The target is a guanylate cyclase domain-containing protein from Pseudomonadota, or possibly one domain of it.

Target sequence: MKESITPLRYTKRWFAYFDLLGFSNFVRHHEIEHVLPIYEEVLNIISQKAEPKRSQGISYSWFSDTFIIFSRGSSESEFALVEQASRLFFQKLIMREIPVRGSLTVGKFYTQQKKNIFLGEALIDAYEYGEKQNWLGFILTPSVYHHLKESTLHLERRAHYRPVTIPSVISHHNPDNVYAFAFNNVRLNGENLYLNAISAMRARAGIKYEEKYKNTEQFIRLHDV

Starting minibinder sequence: GEEEEKEYEDKLENSLEKTIEFEEKLDNTKKFTKLVVVDFMLGFEFHTDRFDYLNSKLPKFPDSKKAKRLIKKIAERLESIRKKLNKAIAAL

Predicted complex (target, then binder):
Amino acid sequence: MKESITPLRYTKRWFAYFDLLGFSNFVRHHEIEHVLPIYEEVLNIISQKAEPKRSQGISYSWFSDTFIIFSRGSSESEFALVEQASRLFFQKLIMREIPVRGSLTVGKFYTQQKKNIFLGEALIDAYEYGEKQNWLGFILTPSVYHHLKESTLHLERRAHYRPVTIPSVISHHNPDNVYAFAFNNVRLNGENLYLNAISAMRARAGIKYEEKYKNTEQFIRLHDV
Amino acid sequence: GEEEEKEYEDKLENSLEKTIEFEEKLDNTKKFTKLVVVDFMLGFEFHTDRFDYLNSKLPKFPDSKKAKRLIKKIAERLESIRKKLNKAIAAL
């Protein structure tokens, strides 16, 4: 454990934010014996059983239905690690039919993790984009697009991501240069398994969430080639 | 520089170690349900993506025989995993 004093200033970092959709309602209407196993599964997925973690400078934190993944800096190699960890977390939750949405951004960030302090515009931006998504998507915000524009990791070259062009998915913000995970990397016997998982969740969801699932299915079908 | 080369080599060693661990999990799996197979598909993609990124930086370190050896070892492990995973998928 490192106990050095962190300088009192923001540093630029890759930052991912996720929230579990409908989790507060799930908690309110179920006994702990039903809630805890699902929550523990989410924790097992994020707790870095997926590769690799401590030598790579990637941090994880969570509270209730909120989960964050962030780097120490804003390098290209740190993006590769944060993006891969974040995408894997998202993918595994969707495939387990656990409703989730999220965003990845780059921006100013300050943390004292032992005191549970997380501050900065990276968190604000990730939260705003994450919470205002009208679907179960994982998006990369415009700051990511611009930061990587001259990189070999440029988003237009990434098979996993497609631009978000459907206005109803991003309920408030300018959609320019927002990219989303395309749900395009798990197919068995000609079936897109993400679509199967989203449809199963939609079938169980109440009318309140219908539009979010509909938008998600529309996006998946648009890019399922 | 030498510090950047060492850092690159350390990342390759970590990638190899984690890829070997991943293959061991695959080898020790007794029952392949659909979700288990999906988890291995996602993990394989994770390790492949990491390898592709690290491999793309190899030209920056042309004098590192260690990096070239590690790249070859990781590639060999990934190909072995790919064959095993394809067999598991076909058996579903």

None of these binders has been made or tested; their structures and binding effects are all predictions.

Once G43T is introduced, the interaction between binder and target is predicted to strengthen. G43, in the binder's second helix, has no side chain and makes no lasting contact, whereas threonine offers a hydroxyl group and hydrogen-bonds to target K92. On the first helix, binder K11 gains a hydrogen bond to target S77, while binder M41 and I89 each give up some packing. The new bond to K92 is a plausible source of the gain, and replacing a flexible glycine may also steady the helix. G43T is carried forward as the running best.

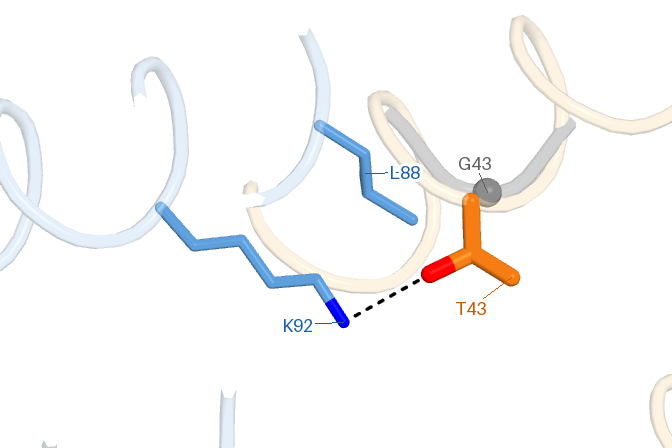
G43T near target L88 and K92, with the old side chain in gray, the new one in orange and the target's residues in blue. Dashes in these pictures mark polar contacts in a single prediction; the text follows the consensus of the predictions, so the two can differ.

With D49F, the binder is expected to bind far less tightly than the running best. D49, farther along the second helix, forms a salt bridge with target R87 and rests against target Q84. Phenylalanine does neither and lies against target H160 instead. The binder shifts on the target, and the hydrogen bonds from its K11 and T43 disappear. A nonpolar ring seems a poor substitute for a carboxylate facing an arginine, and D49 stays.

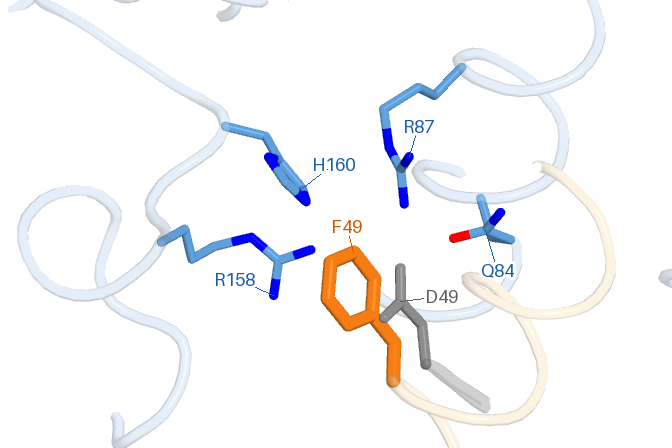
D49F beside target Q84, R87, R158 and H160.

Carrying D49Q, the binder is predicted to attach much less firmly. Glutamine hydrogen-bonds to target R87 and H160, but as a neutral amide it cannot form the salt bridge. Binder K11, T43 and Y53 also lose hydrogen bonds. Polarity alone thus appears insufficient here: the position probably needs the charge of aspartate, its short reach, or both.

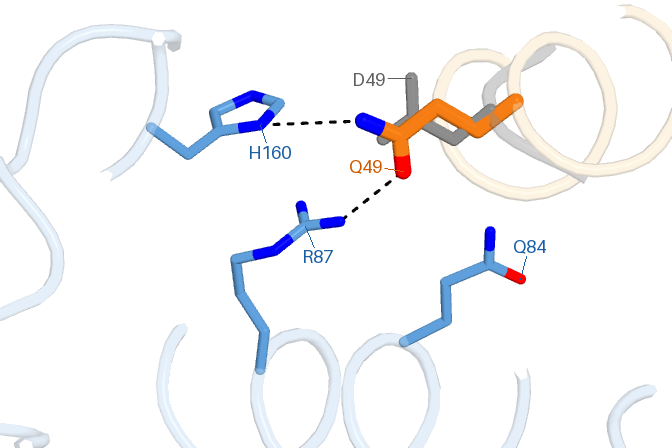
D49Q with target Q84, R87 and H160.

Once E45Q is introduced, the modelled interaction weakens. Binder E45, one helical turn from D49, makes its own salt bridge to target R87, lies against target H160 and N185, and hydrogen-bonds to N185. Of these contacts, glutamine keeps only the packing against N185, and the hydrogen bonds from binder K11 and T43 are again lost. Because the two side chains are nearly the same shape, the result points to the negative charge as the useful feature. E45 is retained.

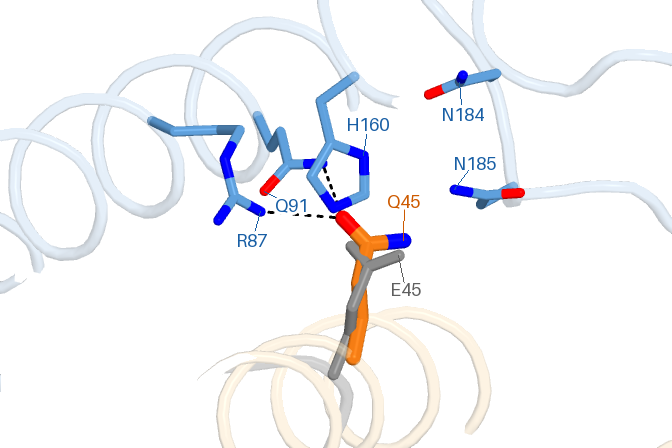
E45Q among target R87, Q91, H160, N184 and N185.

With M41T, the binder is expected to bind about as tightly as the running best. M41, on the second helix, leans on L188 in a target loop, and the shorter threonine makes no persistent contact. Meanwhile binder D39 gains a salt bridge to target K92. Either the methionine contributes little or the new ion pair offsets its loss. The change is not kept.

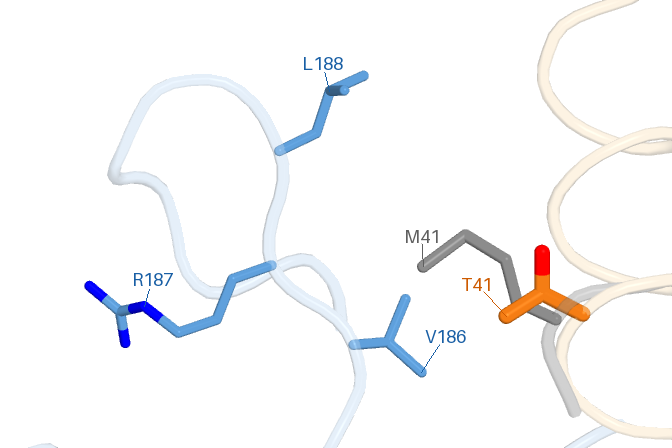
M41T next to target V186, R187 and L188.

Carrying N14V, the binder is predicted to attach more firmly. N14, in the first helix, sits against target E51, while valine only grazes target I45, S47 and Q56. The clearer gains lie farther along that helix: binder K18 hydrogen-bonds to the backbone of target N44 and packs against target I45, and binder K25 forms a salt bridge with target E41. Binder L35 loses its contact with target R96. The benefit is probably indirect, with a small nonpolar residue letting the first helix settle against the target. The running best becomes G43T/N14V.

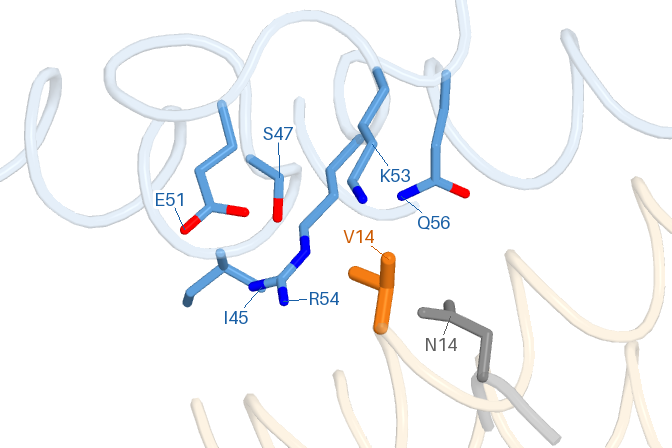
N14V and target I45, S47, E51, K53, R54 and Q56.

Once F46Y is introduced, the predicted interaction persists essentially unaltered. F46, in the second helix, lies on a largely hydrophobic patch formed by target I45, I46, Q84 and L88. Tyrosine keeps all of these but I46, and binder R50 gains a hydrogen bond and packing with Q84. The site seems to tolerate the added hydroxyl without rewarding it, so phenylalanine remains.

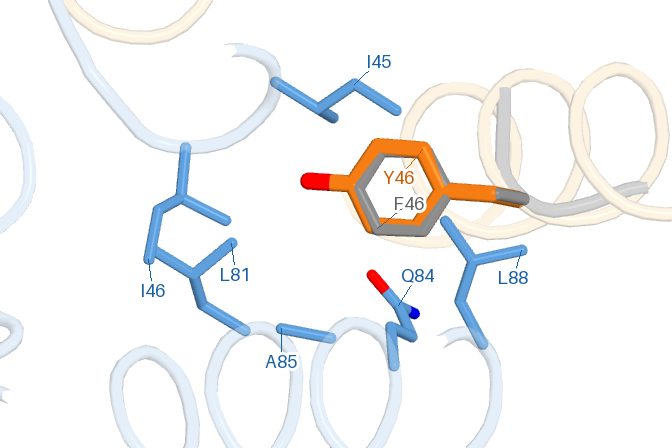
F46Y against target I45, I46, L81, Q84, A85 and L88.

With F46L, the binder is expected to bind far less tightly. Leucine still touches target Q84 and L88 but no longer reaches target I45 or I46. The binder moves, its K18 comes away from target N44 and I45, and its K11 loses the bond to target S77. Since tyrosine is accepted and leucine is not, the patch appears to need the size and flat face of an aromatic ring, beyond mere hydrophobicity.

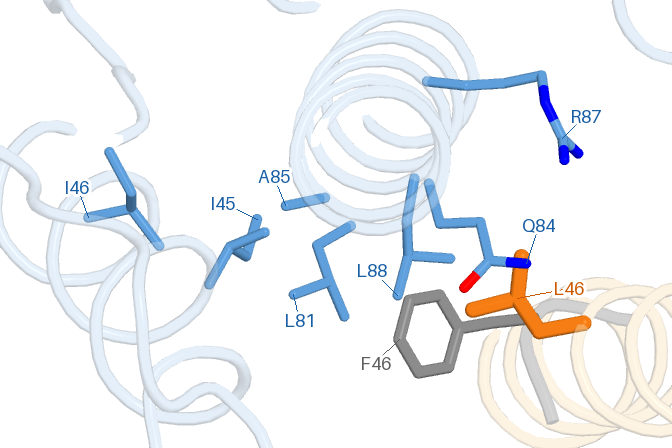
F46L with target I45, I46, L81, Q84, A85, R87 and L88.

Carrying E17D, the binder is predicted to attach with about equal firmness. Neither acid at this first-helix position holds a contact with the target, although nearby binder V14 now packs against target Q56. Shortening an unengaged side chain while preserving its charge would be expected to matter little. The running best stands.

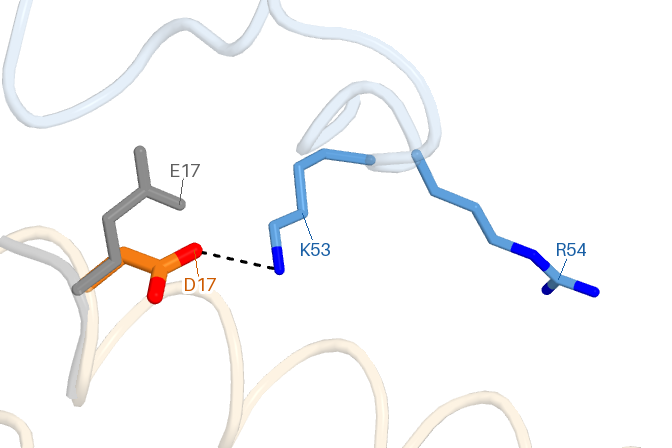
E17D in the vicinity of target K53 and R54.

Once E21D is introduced, the computed interaction stays much the same. E21, one turn farther along the first helix, only brushes target N44, and aspartate makes no stable contact. Binder L35 regains its packing against target R96. There seems to be little at position 21 to lose, and the change is set aside.

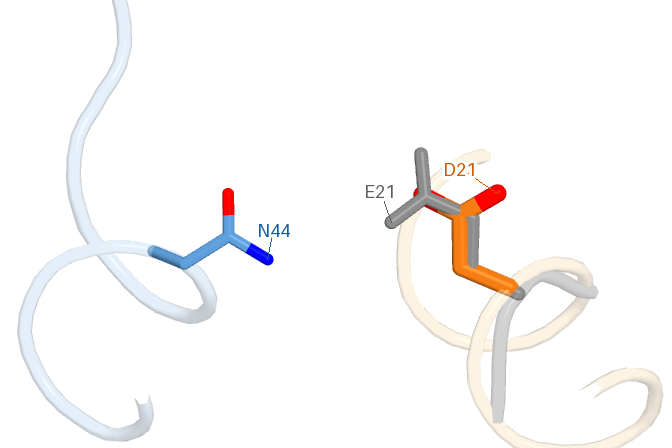
E21D near target N44.

With D49W, the binder is expected to bind much less tightly. In the running best, D49 pairs with target R87, packs against target Q84 and shares a backbone hydrogen bond with it. Tryptophan gives up all of this and lies against target A80 and R158. The binder is displaced, and contacts from its K11 and K18 are lost. Bulk may add to the damage, but what phenylalanine, glutamine and tryptophan share is the missing salt bridge, which makes it the likeliest cause.

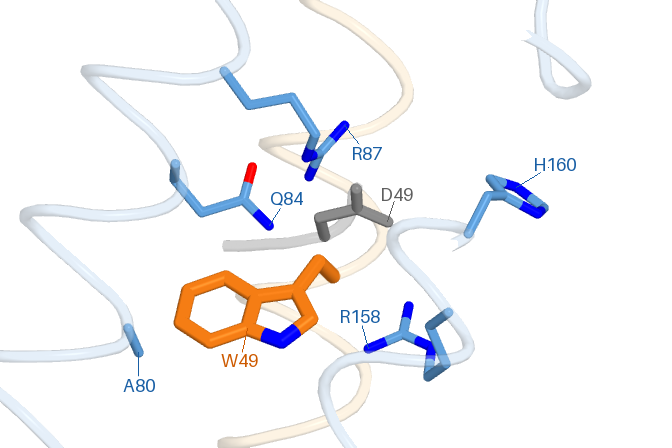
D49W amid target A80, Q84, R87, R158 and H160.

Carrying T43G, which restores the starting residue while keeping V14, the binder is predicted to attach far less firmly. The hydrogen bond to target K92 vanishes, and binder K11 and K18 lose their hold as well. New contacts from binder L35, M41 and E45 evidently do not compensate. This reversal confirms the modelled value of threonine and suggests that the first helix's contacts depend on it as well as on V14. T43 stays.

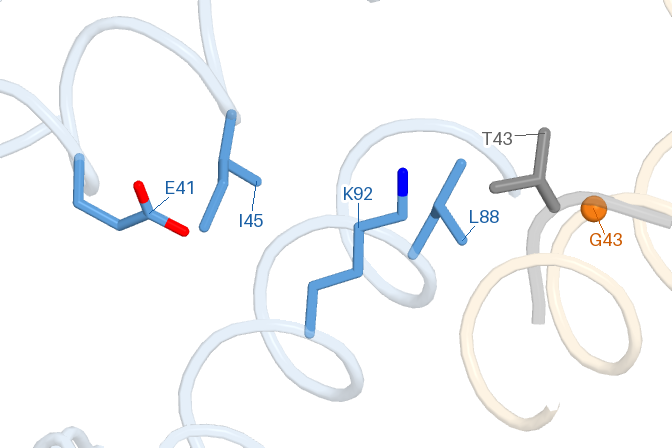
T43G with target E41, I45, L88 and K92.

Once K11L is introduced, the interaction is predicted to remain about as strong. Binder K11, on the first helix, hydrogen-bonds to target S77, whereas leucine packs against target Q56. The bond to S77 is therefore replaceable, and its disappearance in several weaker variants was probably more a symptom than a cause. The running best is unchanged.

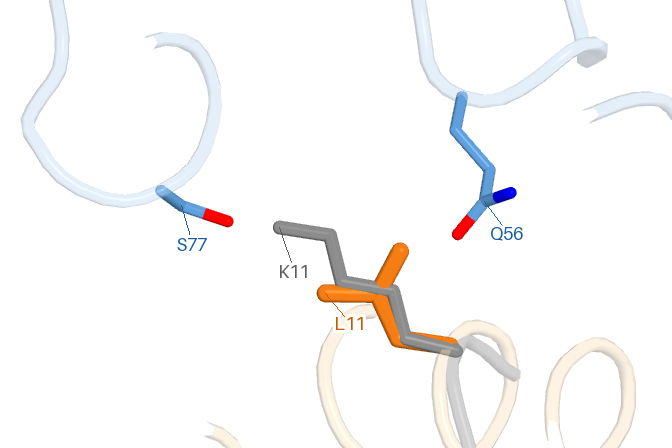
K11L shown with target Q56 and S77.

With E45Y, the binder is expected to bind less tightly. Tyrosine packs against target N185 and hydrogen-bonds to its backbone, but it gives up the glutamate's salt bridge to target R87 and its contacts with target H160. Binder D49 picks up a hydrogen bond to H160, while binder Y53 loses one to the backbone of target S77. As with glutamine, neutral contacts appear unable to replace the ion pair, and E45 remains.

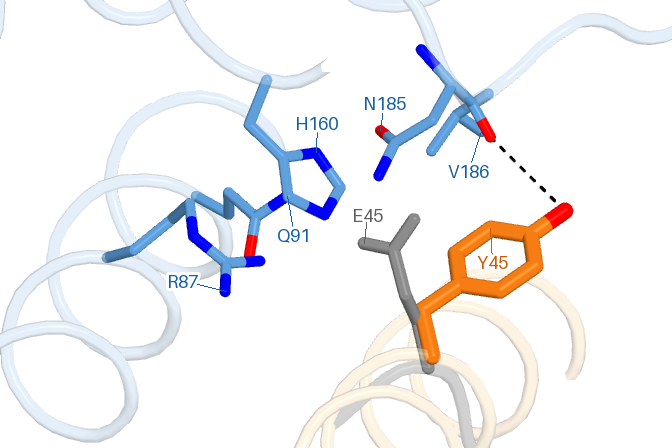
E45Y beside target R87, Q91, H160, N185 and V186.

Carrying R50W, the binder is predicted to attach about as firmly as the running best. R50, on the second helix, makes only glancing contact with target Q56, L81 and Q84. Tryptophan packs against target A80 and L81, and there is a backbone hydrogen bond with Q84. However, binder D49 loses its own backbone bond with Q84, and binder Y53 loses its hydrogen bond to target E76. Gains and losses may simply cancel, and the change is not adopted.

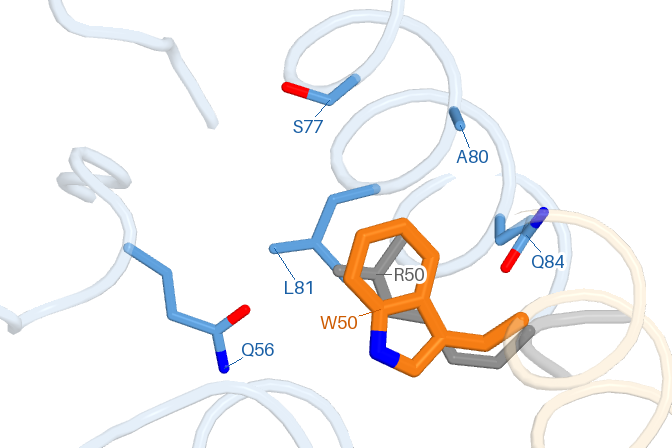
R50W with target Q56, S77, A80, L81 and Q84.

Once K11E is introduced, the modelled interaction holds roughly steady. Glutamate hydrogen-bonds to target S77 as lysine does, since a serine hydroxyl can either donate or accept. Binder Y53 and K57 let go of target E76, while binder D49 and R50 gain hydrogen bonds to target H160 and Q84, respectively. With positive, negative and nonpolar residues faring alike, position 11 appears permissive. K11 is left in place.

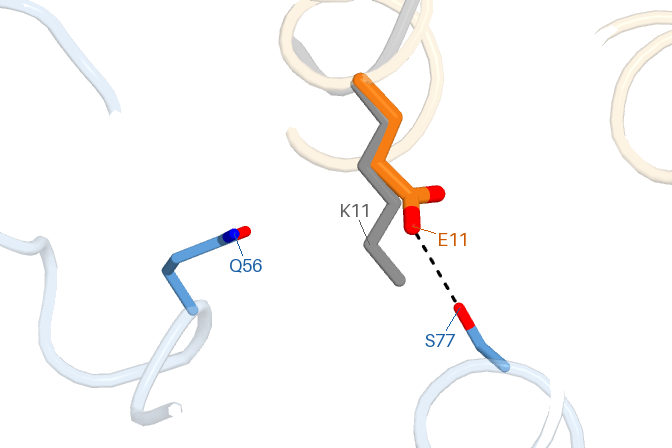
K11E next to target Q56 and S77.

The best design overall is G43T/N14V, which has a confidently modelled interface and is predicted to bind far more tightly than the starting binder.

Final sequence: GEEEEKEYEDKLEVSLEKTIEFEEKLDNTKKFTKLVVVDFMLTFEFHTDRFDYLNSKLPKFPDSKKAKRLIKKIAERLESIRKKLNKAIAAL

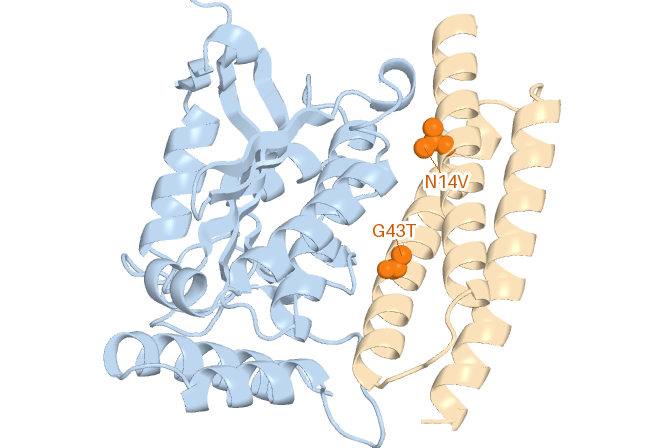
The whole final complex, with the target in pale blue, the binder in pale orange and the side chains that differ from the start as orange spheres.

For this target, the predictions favor a binder anchored by its second helix. They call for acids at binder positions 45 and 49, both paired with target R87; an aromatic ring at 46 over target I45, Q84 and L88; and threonine at 43, hydrogen-bonded to target K92. On the first helix they favor valine over asparagine at 14, which goes with binder K18 and K25 engaging target N44, I45 and E41. Binder V38 and L42 add hydrophobic packing around target V186, binder D39 pairs with target K92 and R96, and binder Y53 rests on target A80 and L153, though these positions were never varied.

Binder positions 11, 17, 21, 41 and 50 accept the changes tried with little predicted effect. The changes to avoid are neutralizing either acid facing target R87, especially the one at 49, replacing the ring at 46 with a smaller aliphatic side chain, and leaving glycine at 43.